A lysine protrudes from a strand at one edge of this site on an archaeal DsrE family protein, and the starting nanobody meets it with a tryptophan and an aspartate. The rest of the site spans helix ends, loops and a second strand, mixing charged side chains with exposed backbone. Every structure and binding outcome here is predicted by computation, and none is measured.

Target sequence: MCGKLLVVILSGDDQYKVQWGLRLALNSYRHPYGEKLVDDVKVLLFGLGCSIVNPKMPYYEKFKERINALTDASVEVATCVSIVKQINLEEESKVLGIKLVHASVYTSQCVSEGYTIMTF

Starting nanobody: QVQLVESGGGLVQAEGSLRLSCLVSGDVFRVLYMGWYRQAPGKQREFVARIWSDGDAYYADSVRGRFTISKDNSKKTLYLQMGSLQPEDTAVYYCRLNAGRAYWGQGTQVTVSS

A model of the two together, with the target as the first chain:
């Protein structure tokens, strides 16, 4: 049993934190040589992290590429439904295969299931 | 070896209905979601509908209220009920499965005549 990781992306205005957080999530789940390092990885977009799916964001194409890689690997990517509705990014999130969740409920469930939380 | 086989496409008049099916064969673990995508000639493939493993269903704005996605886990089959079809719905419809990796079907043609 190798553990479970929840990566929370908070700093959507810091392209380095966003990109390295998303990269860590993927590589922790699927090592470049195909070896799985943890049993499960989930990603939560929260706070300013919810805005990284905005096509007008600087570095949007890189963020989209990394999100697509995560979902293609079947790493669950979720976002805060309240925030994306407020900033009108609900459709953009759905198109990218992102699950809309209530962030407090989602994180509490991850804690109860033994996820270690890392924030970026 | 996992395979996705779509069926149920065809020619239908505007305002008509079709039901697409996608049969999943092979052993699949950790299903994240299944979904339908479509591609019209000369356009990019676009999201149509997705159903998560817990049963939550999401739809593109262009099909909301007209299409219904569902699954039958015992039959390993994904469905798309398409109603109130319009010529703009004409496309090749693809089934997608995310379960450890992404799998795609070969697609089924849907043609809606005016």
């Amino acid at each position: 049993m190798c553990g479970k990781l929840l990566v929370v992306i908070l700093s959507g205005d810091d392209q380095y934190k966003v990109q390295w957080g998303l990269r860590l999530a993927l590589n922790s789940y699927r090592h470049p040589y195909g070896e799985k390092l943890v049993d499960d990885v989930k990603v939560l977009l929260f706070g300013l992290g919810c805005s990284i799916v905005n096509p007008k964001m600087p570095y949007y194409e890189k963020f989209k590429e990394r999100i697509n890689a995560l979902t293609d690997a079947s790493v669950e990517v979720a976002t805060c439904v309240s925030i994306v509705k407020q900033i009108n990014l609900e459709e953009e999130s759905k198109v990218l295969g992102i699950k809309l969740v209530h962030a407090s409920v989602y994180t509490s469930q991850c804690v109860s299931e033994g996820y270690t939380i890392m924030t970026f | 070896q996992v395979q996705l086989v779509e069926s149920g496409g065809g020619l239908v008049q505007a305002e008509g209905s079709l039901r697409l099916s996608c049969l999943v064969s092979g052993d699949v673990f950790r299903v994240l979601y299944m979904g339908w995508y479509r591609q019209a000639p000369g356009k990019q493939r676009e999201f149509v509908a997705r159903i998560w493993s817990d049963g939550d269903a999401y739809y593109a704005d262009s099909v909301r209220g007209r299409f219904t996605i569902s699954k039958d886990n015992s039959k390993k089959t994904l469905y798309l009920q398409m109603g109130s079809l319009q010529p703009e719905d004409t496309a090749v419809y693809y089934c997608r499965l995310n379960a450890g990796r992404a799998y795609w079907g070969q697609g089924t043609q849907v043609t809606v005549s005016s």

Numbering runs sequentially along each chain rather than by an antibody scheme. Each mutant is built on, and compared with, the best design so far, called the working design.

## Mutant 1: Y33F/N98P

Following Y33F/N98P, the target is predicted to be bound less well than by the working design. In CDR1, Phe33 rests against target Thr71 and Gly97, which Tyr33 only grazed. In CDR3, Pro98 contacts target Asp72 but cannot donate the hydrogen bond that Asn98 gave to the Thr71 backbone. Binder Tyr58, Ala99 and Ala102 also lose hydrogen bonds, and these losses may outweigh new contacts from binder Arg30, Leu32 and Arg64.

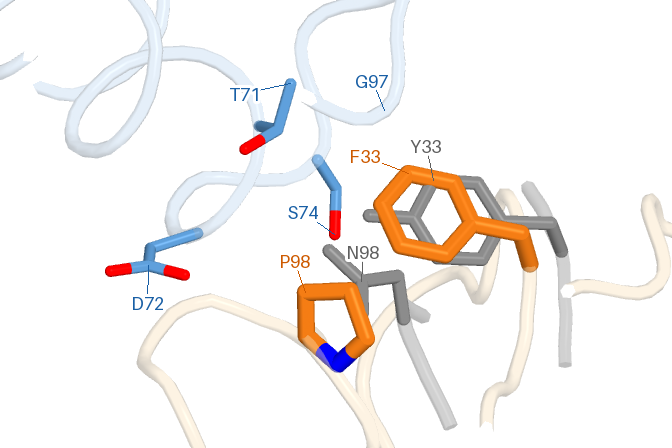
Y33F/N98P near target Thr71, Asp72, Ser74 and Gly97, with old side chains gray, new ones orange and target residues blue. Each close-up shows one of several predicted models, with close polar atoms joined by dashes; the text goes by what most predictions agree on, which may be fewer bonds.

## Mutant 2: Y58F/A102Y

The Y58F/A102Y mutant is expected to lose much of its affinity, and no reliable complex emerges. Phe58 in CDR2 lacks the hydroxyl with which Tyr58 can bond to the target's Leu100 backbone. Tyr102 adds a large ring where CDR3 lay backbone to backbone with target Asp72, so crowding is also possible.

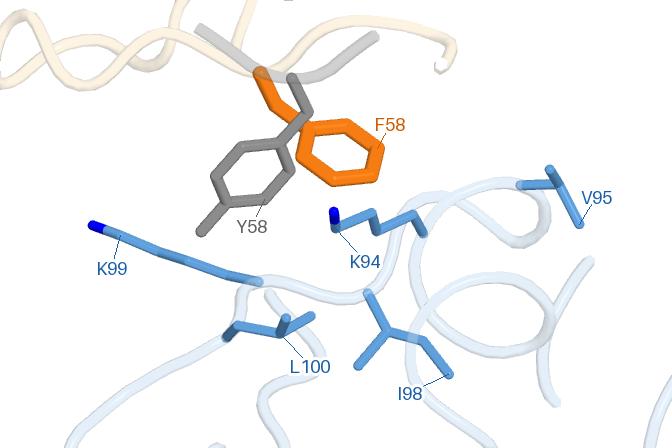
Y58F beside target Lys94, Lys99 and Leu100.

## Mutant 3: Y33H/G100L

With Y33H/G100L, the binder is modelled to bind far less readily, and its placement is uncertain. Tyr33 only brushed target Thr71 and Gly97, as Gly100 in CDR3 did Ala73 and Ser74, so lost contacts explain little. Glycine's small size and flexibility may matter to the loop.

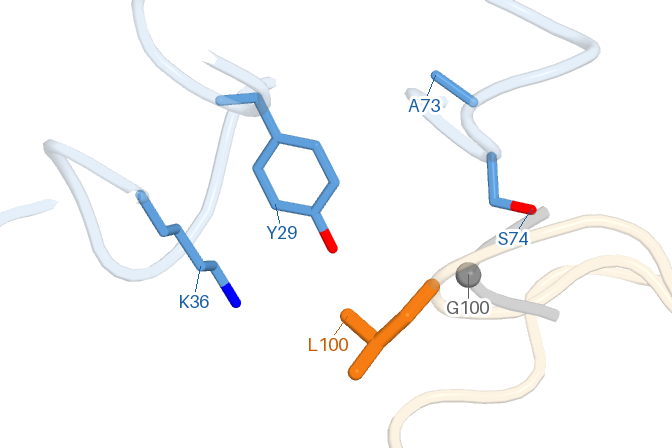
G100L near target Ala73 and Ser74.

## Mutant 4: R30V/G100I

After R30V/G100I, predicted binding is far weaker, with no dependable pose. Arg30 in CDR1 formed a salt bridge with target Asp40 and a hydrogen bond with Tyr29, and valine's side chain can make neither. Ile100 again puts bulk in place of the CDR3 glycine. Either edit could be responsible.

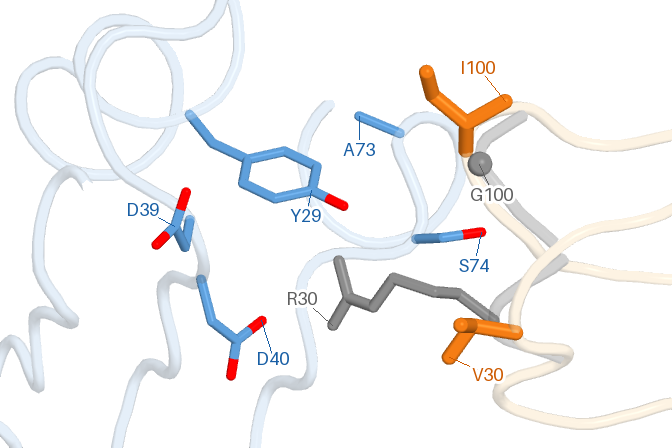
R30V/G100I laid onto the working design's pose, near target Tyr29, Asp40, Ala73 and Ser74.

## Mutant 5: L32A/N98L

The L32A/N98L mutant is predicted to suffer a large drop in affinity and finds no convincing position on the target. Ala32 shortens the CDR1 side chain that lay against target Ser74 and Glu76. Leu98 is about the size of asparagine but lacks the amide that bonded to the target's Thr71 backbone.

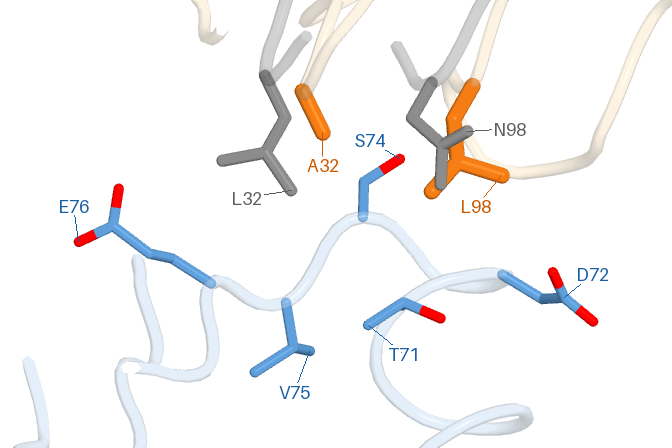
L32A/N98L beside target Thr71, Ser74 and Glu76.

## Mutant 6: R30S/L32N/R101N

Carrying R30S/L32N/R101N, the binder is expected to engage the target much less readily, and its docking is unresolved. Ser30 gives up the charge that paired with target Asp40, while Asn32 puts a polar amide where leucine leaned on Ser74 and Glu76. Asn101 removes another positive charge, though Arg101 in CDR3 made little contact.

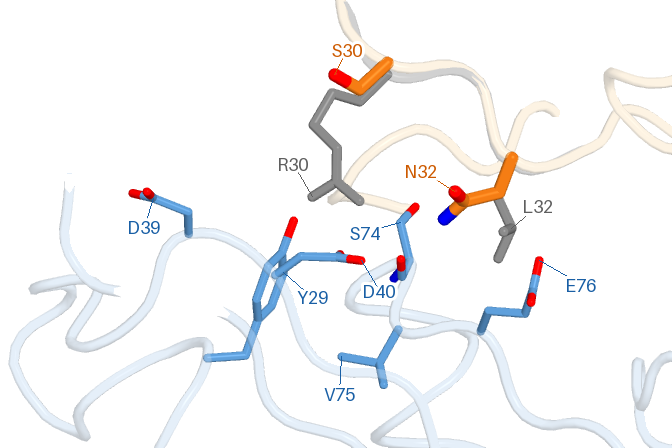
R30S/L32N laid onto the working design's pose, near target Tyr29, Asp40, Ser74 and Glu76.

## Mutant 7: R50Q/R96N

Following R50Q/R96N, the target is predicted to be held far more weakly, without a trustworthy pose. Arg50 in CDR2 bonded to the target's Lys94 backbone and touched Gly97, and Arg96 in CDR3 formed a salt bridge with Asp72. Both replacements are shorter and neutral. Leaving Asp72 without its partner is a plausible cost, though this mutant does not isolate it.

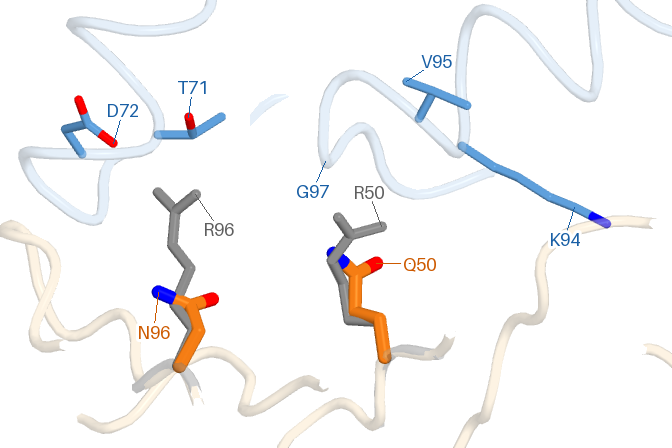
R50Q/R96N laid onto the working design's pose, near target Asp72, Lys94 and Gly97.

## Mutant 8: W52L/N98S

The W52L/N98S mutant shows a steep fall in computed affinity and no credible binding mode. Trp52 in CDR2 spread its broad ring over target Ile98 and Lys99, an area leucine cannot match. Ser98 can still hydrogen-bond, but may be too short to reach the target's Thr71 backbone.

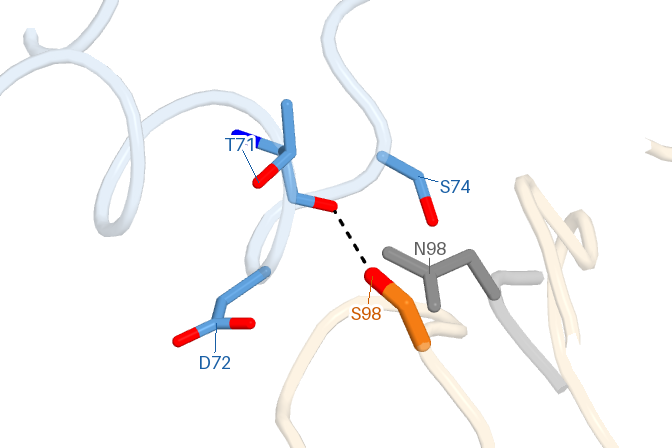
N98S beside target Thr71, Asp72 and Ser74.

## Mutant 9: Y33F/Y58N

With Y33F/Y58N, the binder is predicted to bind more readily, and this becomes the working design. Phe33 makes no lasting target contact. Asn58 stays against target Lys94 but gives up tyrosine's packing and hydrogen bond at Leu100, and binder Ala102 packs less on Asp72. Meanwhile Lys94 gains a hydrogen bond from the backbone of binder Tyr59 and a salt bridge with framework Asp61. The smaller residue at 58 may let this stretch settle closer, though neither edit is tested alone.

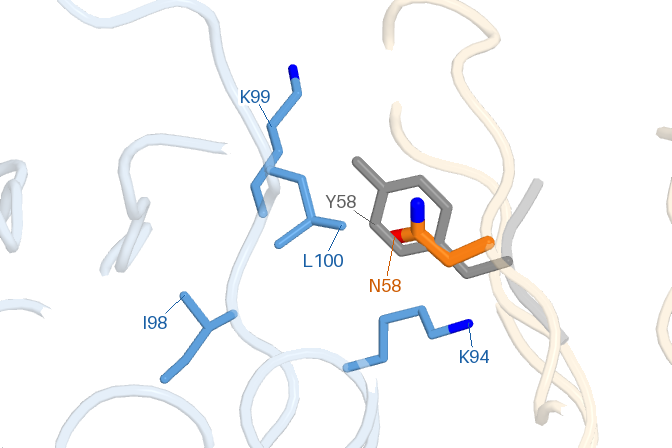
Y58N beside target Lys94, Ile98, Lys99 and Leu100.

## Mutant 10: L32T/W52Q/N58Y

After L32T/W52Q/N58Y, modelled binding is much poorer, and the complex is ill defined. Gln52 removes the ring covering target Gly97, Ile98 and Lys99, and Thr32 offers less surface to Ser74 and Glu76. Tyr58 was compatible with the starting pose, which makes the other edits likelier causes.

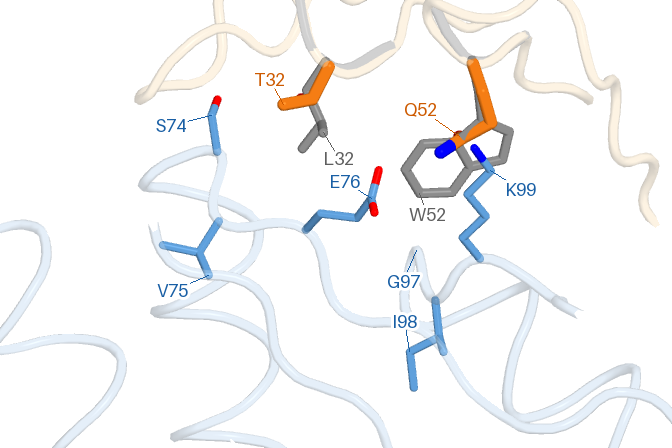
L32T/W52Q laid onto the working design's pose, near target Ser74, Glu76, Ile98 and Lys99.

## Mutant 11: L32K/D56F

The L32K/D56F mutant is expected to lose a great deal of affinity, and it cannot be placed reliably. Lys32 brings a charge to where leucine met target Ser74 and Glu76. Asp56 in CDR2 hardly touched target Lys99 and Leu100, but phenylalanine adds bulk and removes a negative charge near that lysine. The contacts do not show which edit matters.

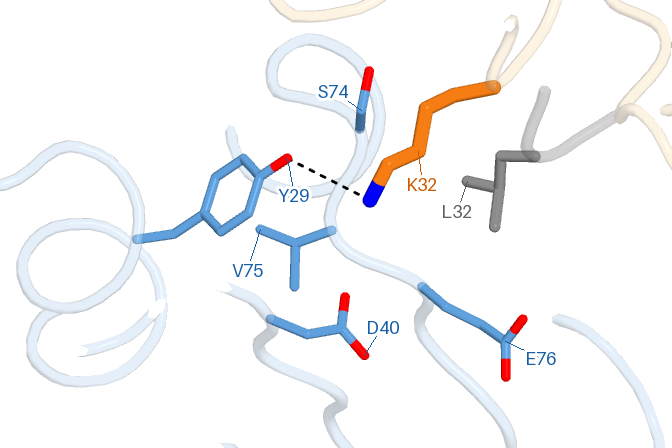
L32K near target Asp40, Ser74 and Glu76.

## Mutant 12: A57K/N58Y

Carrying A57K/N58Y, the binder is predicted to bind about as before, so the working design stays. CDR2 position 57 makes no stable contact as either residue. Tyr58 recovers its packing and hydrogen bond at target Leu100, and binder Asp56 gains a salt bridge with Lys99, but the bonds from binder Tyr59 and Asp61 to target Lys94 disappear. This looks like an even trade between two ways of holding the same patch.

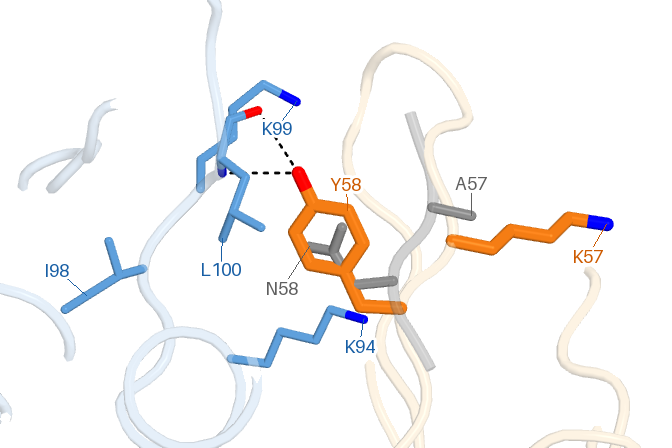
A57K/N58Y near target Lys94, Lys99 and Leu100.

## Mutant 13: R30K/Y59L

Following R30K/Y59L, the target is predicted to be bound better, and both edits enter the working design. Lys30 keeps the salt bridge with target Asp40 and adds a hydrogen bond to the Asp39 backbone, although it still sits near the like-charged Lys36. Leu59 in CDR2 preserves the bond to target Lys94, which comes from the binder's backbone and needs no ring. The added bond may help, but the edits share the credit.

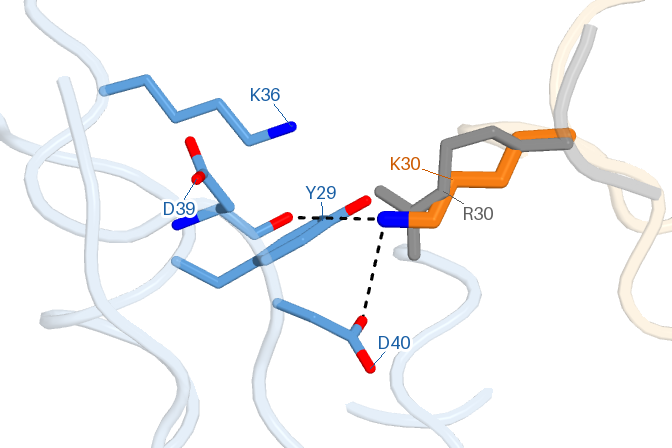
R30K beside target Lys36, Asp39 and Asp40.

## Mutant 14: N58W/N98Y/G100M

The N58W/N98Y/G100M mutant is computed to have far lower affinity and no settled pose. All these edits add bulk. Trp58 replaces a small residue against target Lys94, Tyr98 removes the amide bonded to Thr71 and Ser74, and Met100 replaces a glycine whose backbone now bonds to Ser74. The close fit of CDR3 may leave no room for such side chains.

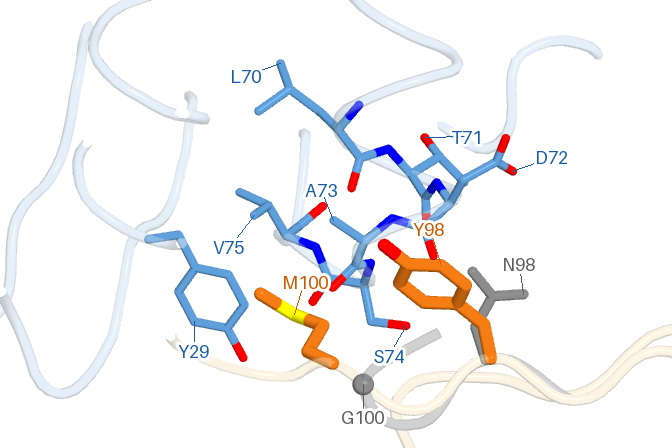
N98Y/G100M laid onto the working design's pose, near target Thr71, Asp72 and Ser74.

## Mutant 15: K30R/L32S

With K30R/L32S, the binder is expected to bind much less readily, and its position is in doubt. Arg30 already paired with target Asp40 in earlier designs, so this reversion seems unlikely to explain so large a loss. Suspicion falls on Ser32, which is probably too short to replace leucine against target Ser74 and Glu76.

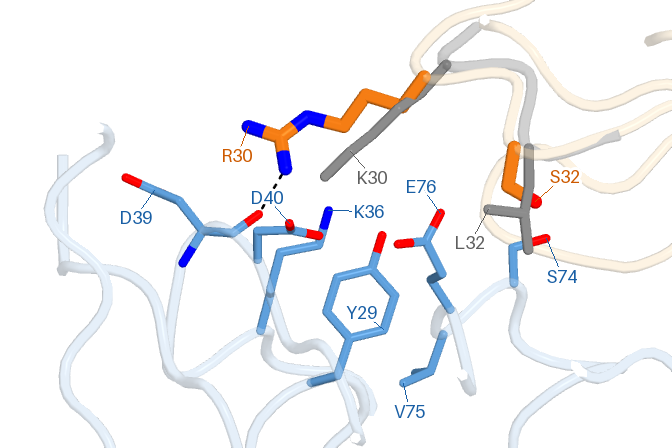
K30R/L32S near target Asp40, Ser74 and Glu76.

## Mutant 16: D56F/G100R/R101H

After D56F/G100R/R101H, predicted binding falls sharply, with no reliable arrangement of the chains. Phe56 again removes an acid near target Lys99, and Arg100 may disturb the backbone bond that glycine made to Ser74. His101 replaces an arginine that only skimmed target Asp72 and Ser74, so lost contacts say little there.

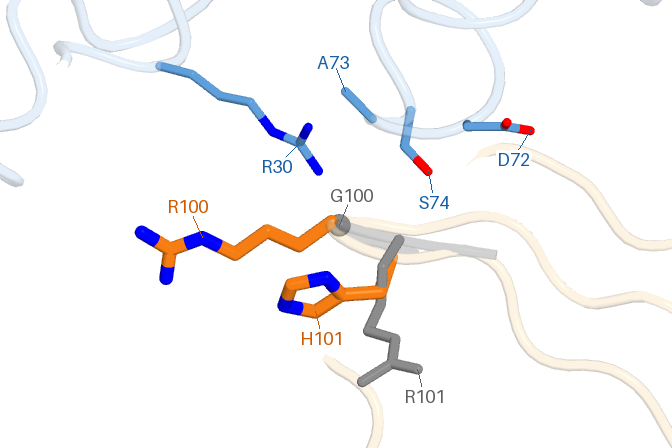
G100R/R101H laid onto the working design's pose, near target Asp72, Ala73 and Ser74.

## Mutant 17: W52L/D54N

The W52L/D54N mutant is predicted to lose affinity heavily and yields no dependable complex. Both CDR2 edits affect the hold on target Lys99. Leu52 shrinks the surface laid over it, Gly97 and Ile98, while Asn54 keeps aspartate's shape but loses the charge needed for its salt bridge.

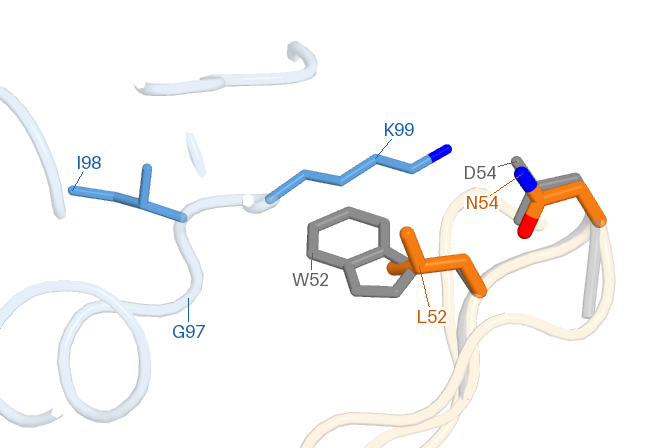
W52L/D54N laid onto the working design's pose, near target Gly97, Ile98 and Lys99.

## Mutant 18: K30E/L32K/R50L

Carrying K30E/L32K/R50L, the binder is modelled to bind more readily, and the edits are kept. Lys32 takes over the salt bridge with target Asp40 while still touching Ser74. Glu30 gives up the bonds to Asp39 and Asp40 and only grazes target Lys36, but it ends the like-charge pairing there. Leu50 keeps the contact with target Gly97 without arginine's bond to Lys94.

Binder Phe33 also gains contact with target Ser74, Trp52 reaches Glu76, and Asn58 bonds to the Ile98 backbone. Moving the positive charge along CDR1 plausibly helps, though no edit is isolated. Lys32 is tolerated here, so the loss in mutant 11 may reflect Phe56 or the neighboring positive charge of Arg30.

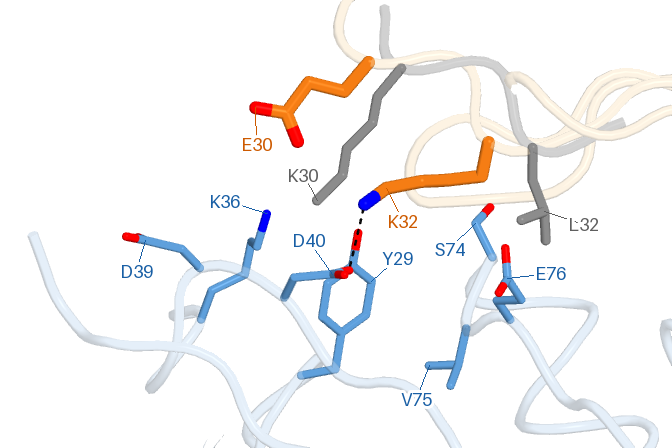
K30E/L32K near target Lys36, Asp39, Asp40 and Ser74.

## The final design

Mutant 18 is the best design overall, differing from the start by R30E/L32K/Y33F/R50L/Y58N/Y59L. It is predicted to bind far better than the starting nanobody, with a confidently modelled interface.

Final sequence: QVQLVESGGGLVQAEGSLRLSCLVSGDVFEVKFMGWYRQAPGKQREFVALIWSDGDANLADSVRGRFTISKDNSKKTLYLQMGSLQPEDTAVYYCRLNAGRAYWGQGTQVTVSS

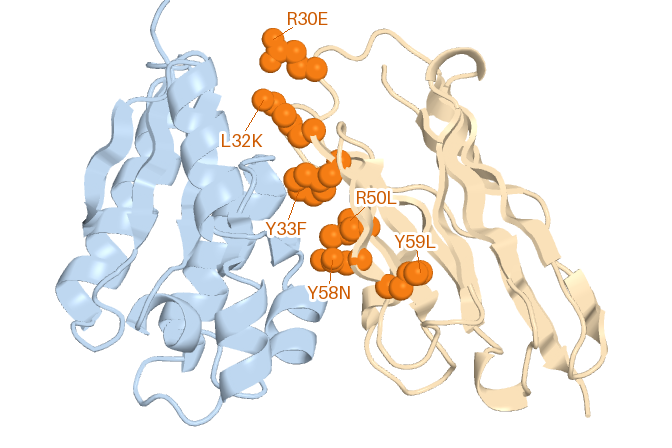
The final complex, with the target pale blue, the binder pale orange and side chains that differ from the start as orange spheres.

## What this target wants

The predictions favor complementary charges across the site: binder Lys32 for target Asp40, Arg96 for Asp72, Asp54 for Lys99 and Asp61 for Lys94. Asp40 can be reached from binder position 30 or 32, and the best design uses 32, keeping positive charge away from target Lys36.

Between these pairs, they favor the broad ring of binder Trp52 over target Gly97 to Lys99, with Phe33, Phe47 and Leu50 supplying further nonpolar contact. Position 58 accepts asparagine or tyrosine, and 59 acts through its backbone. CDR3 appears to need a compact shape, with Asn98 and the backbone from Ala99 to Ala102 hydrogen-bonding to target Thr71, Asp72 and Ser74.

The predictions argue against replacing binder Trp52 or Asn98, shortening position 32, adding bulk at 100 or 102, putting phenylalanine at 56, or neutralizing Asp54 or Arg96. Each of these appears only alongside other edits, so the cautions are inferences, firmest for the repeated losses at 32, 52, 98 and 100.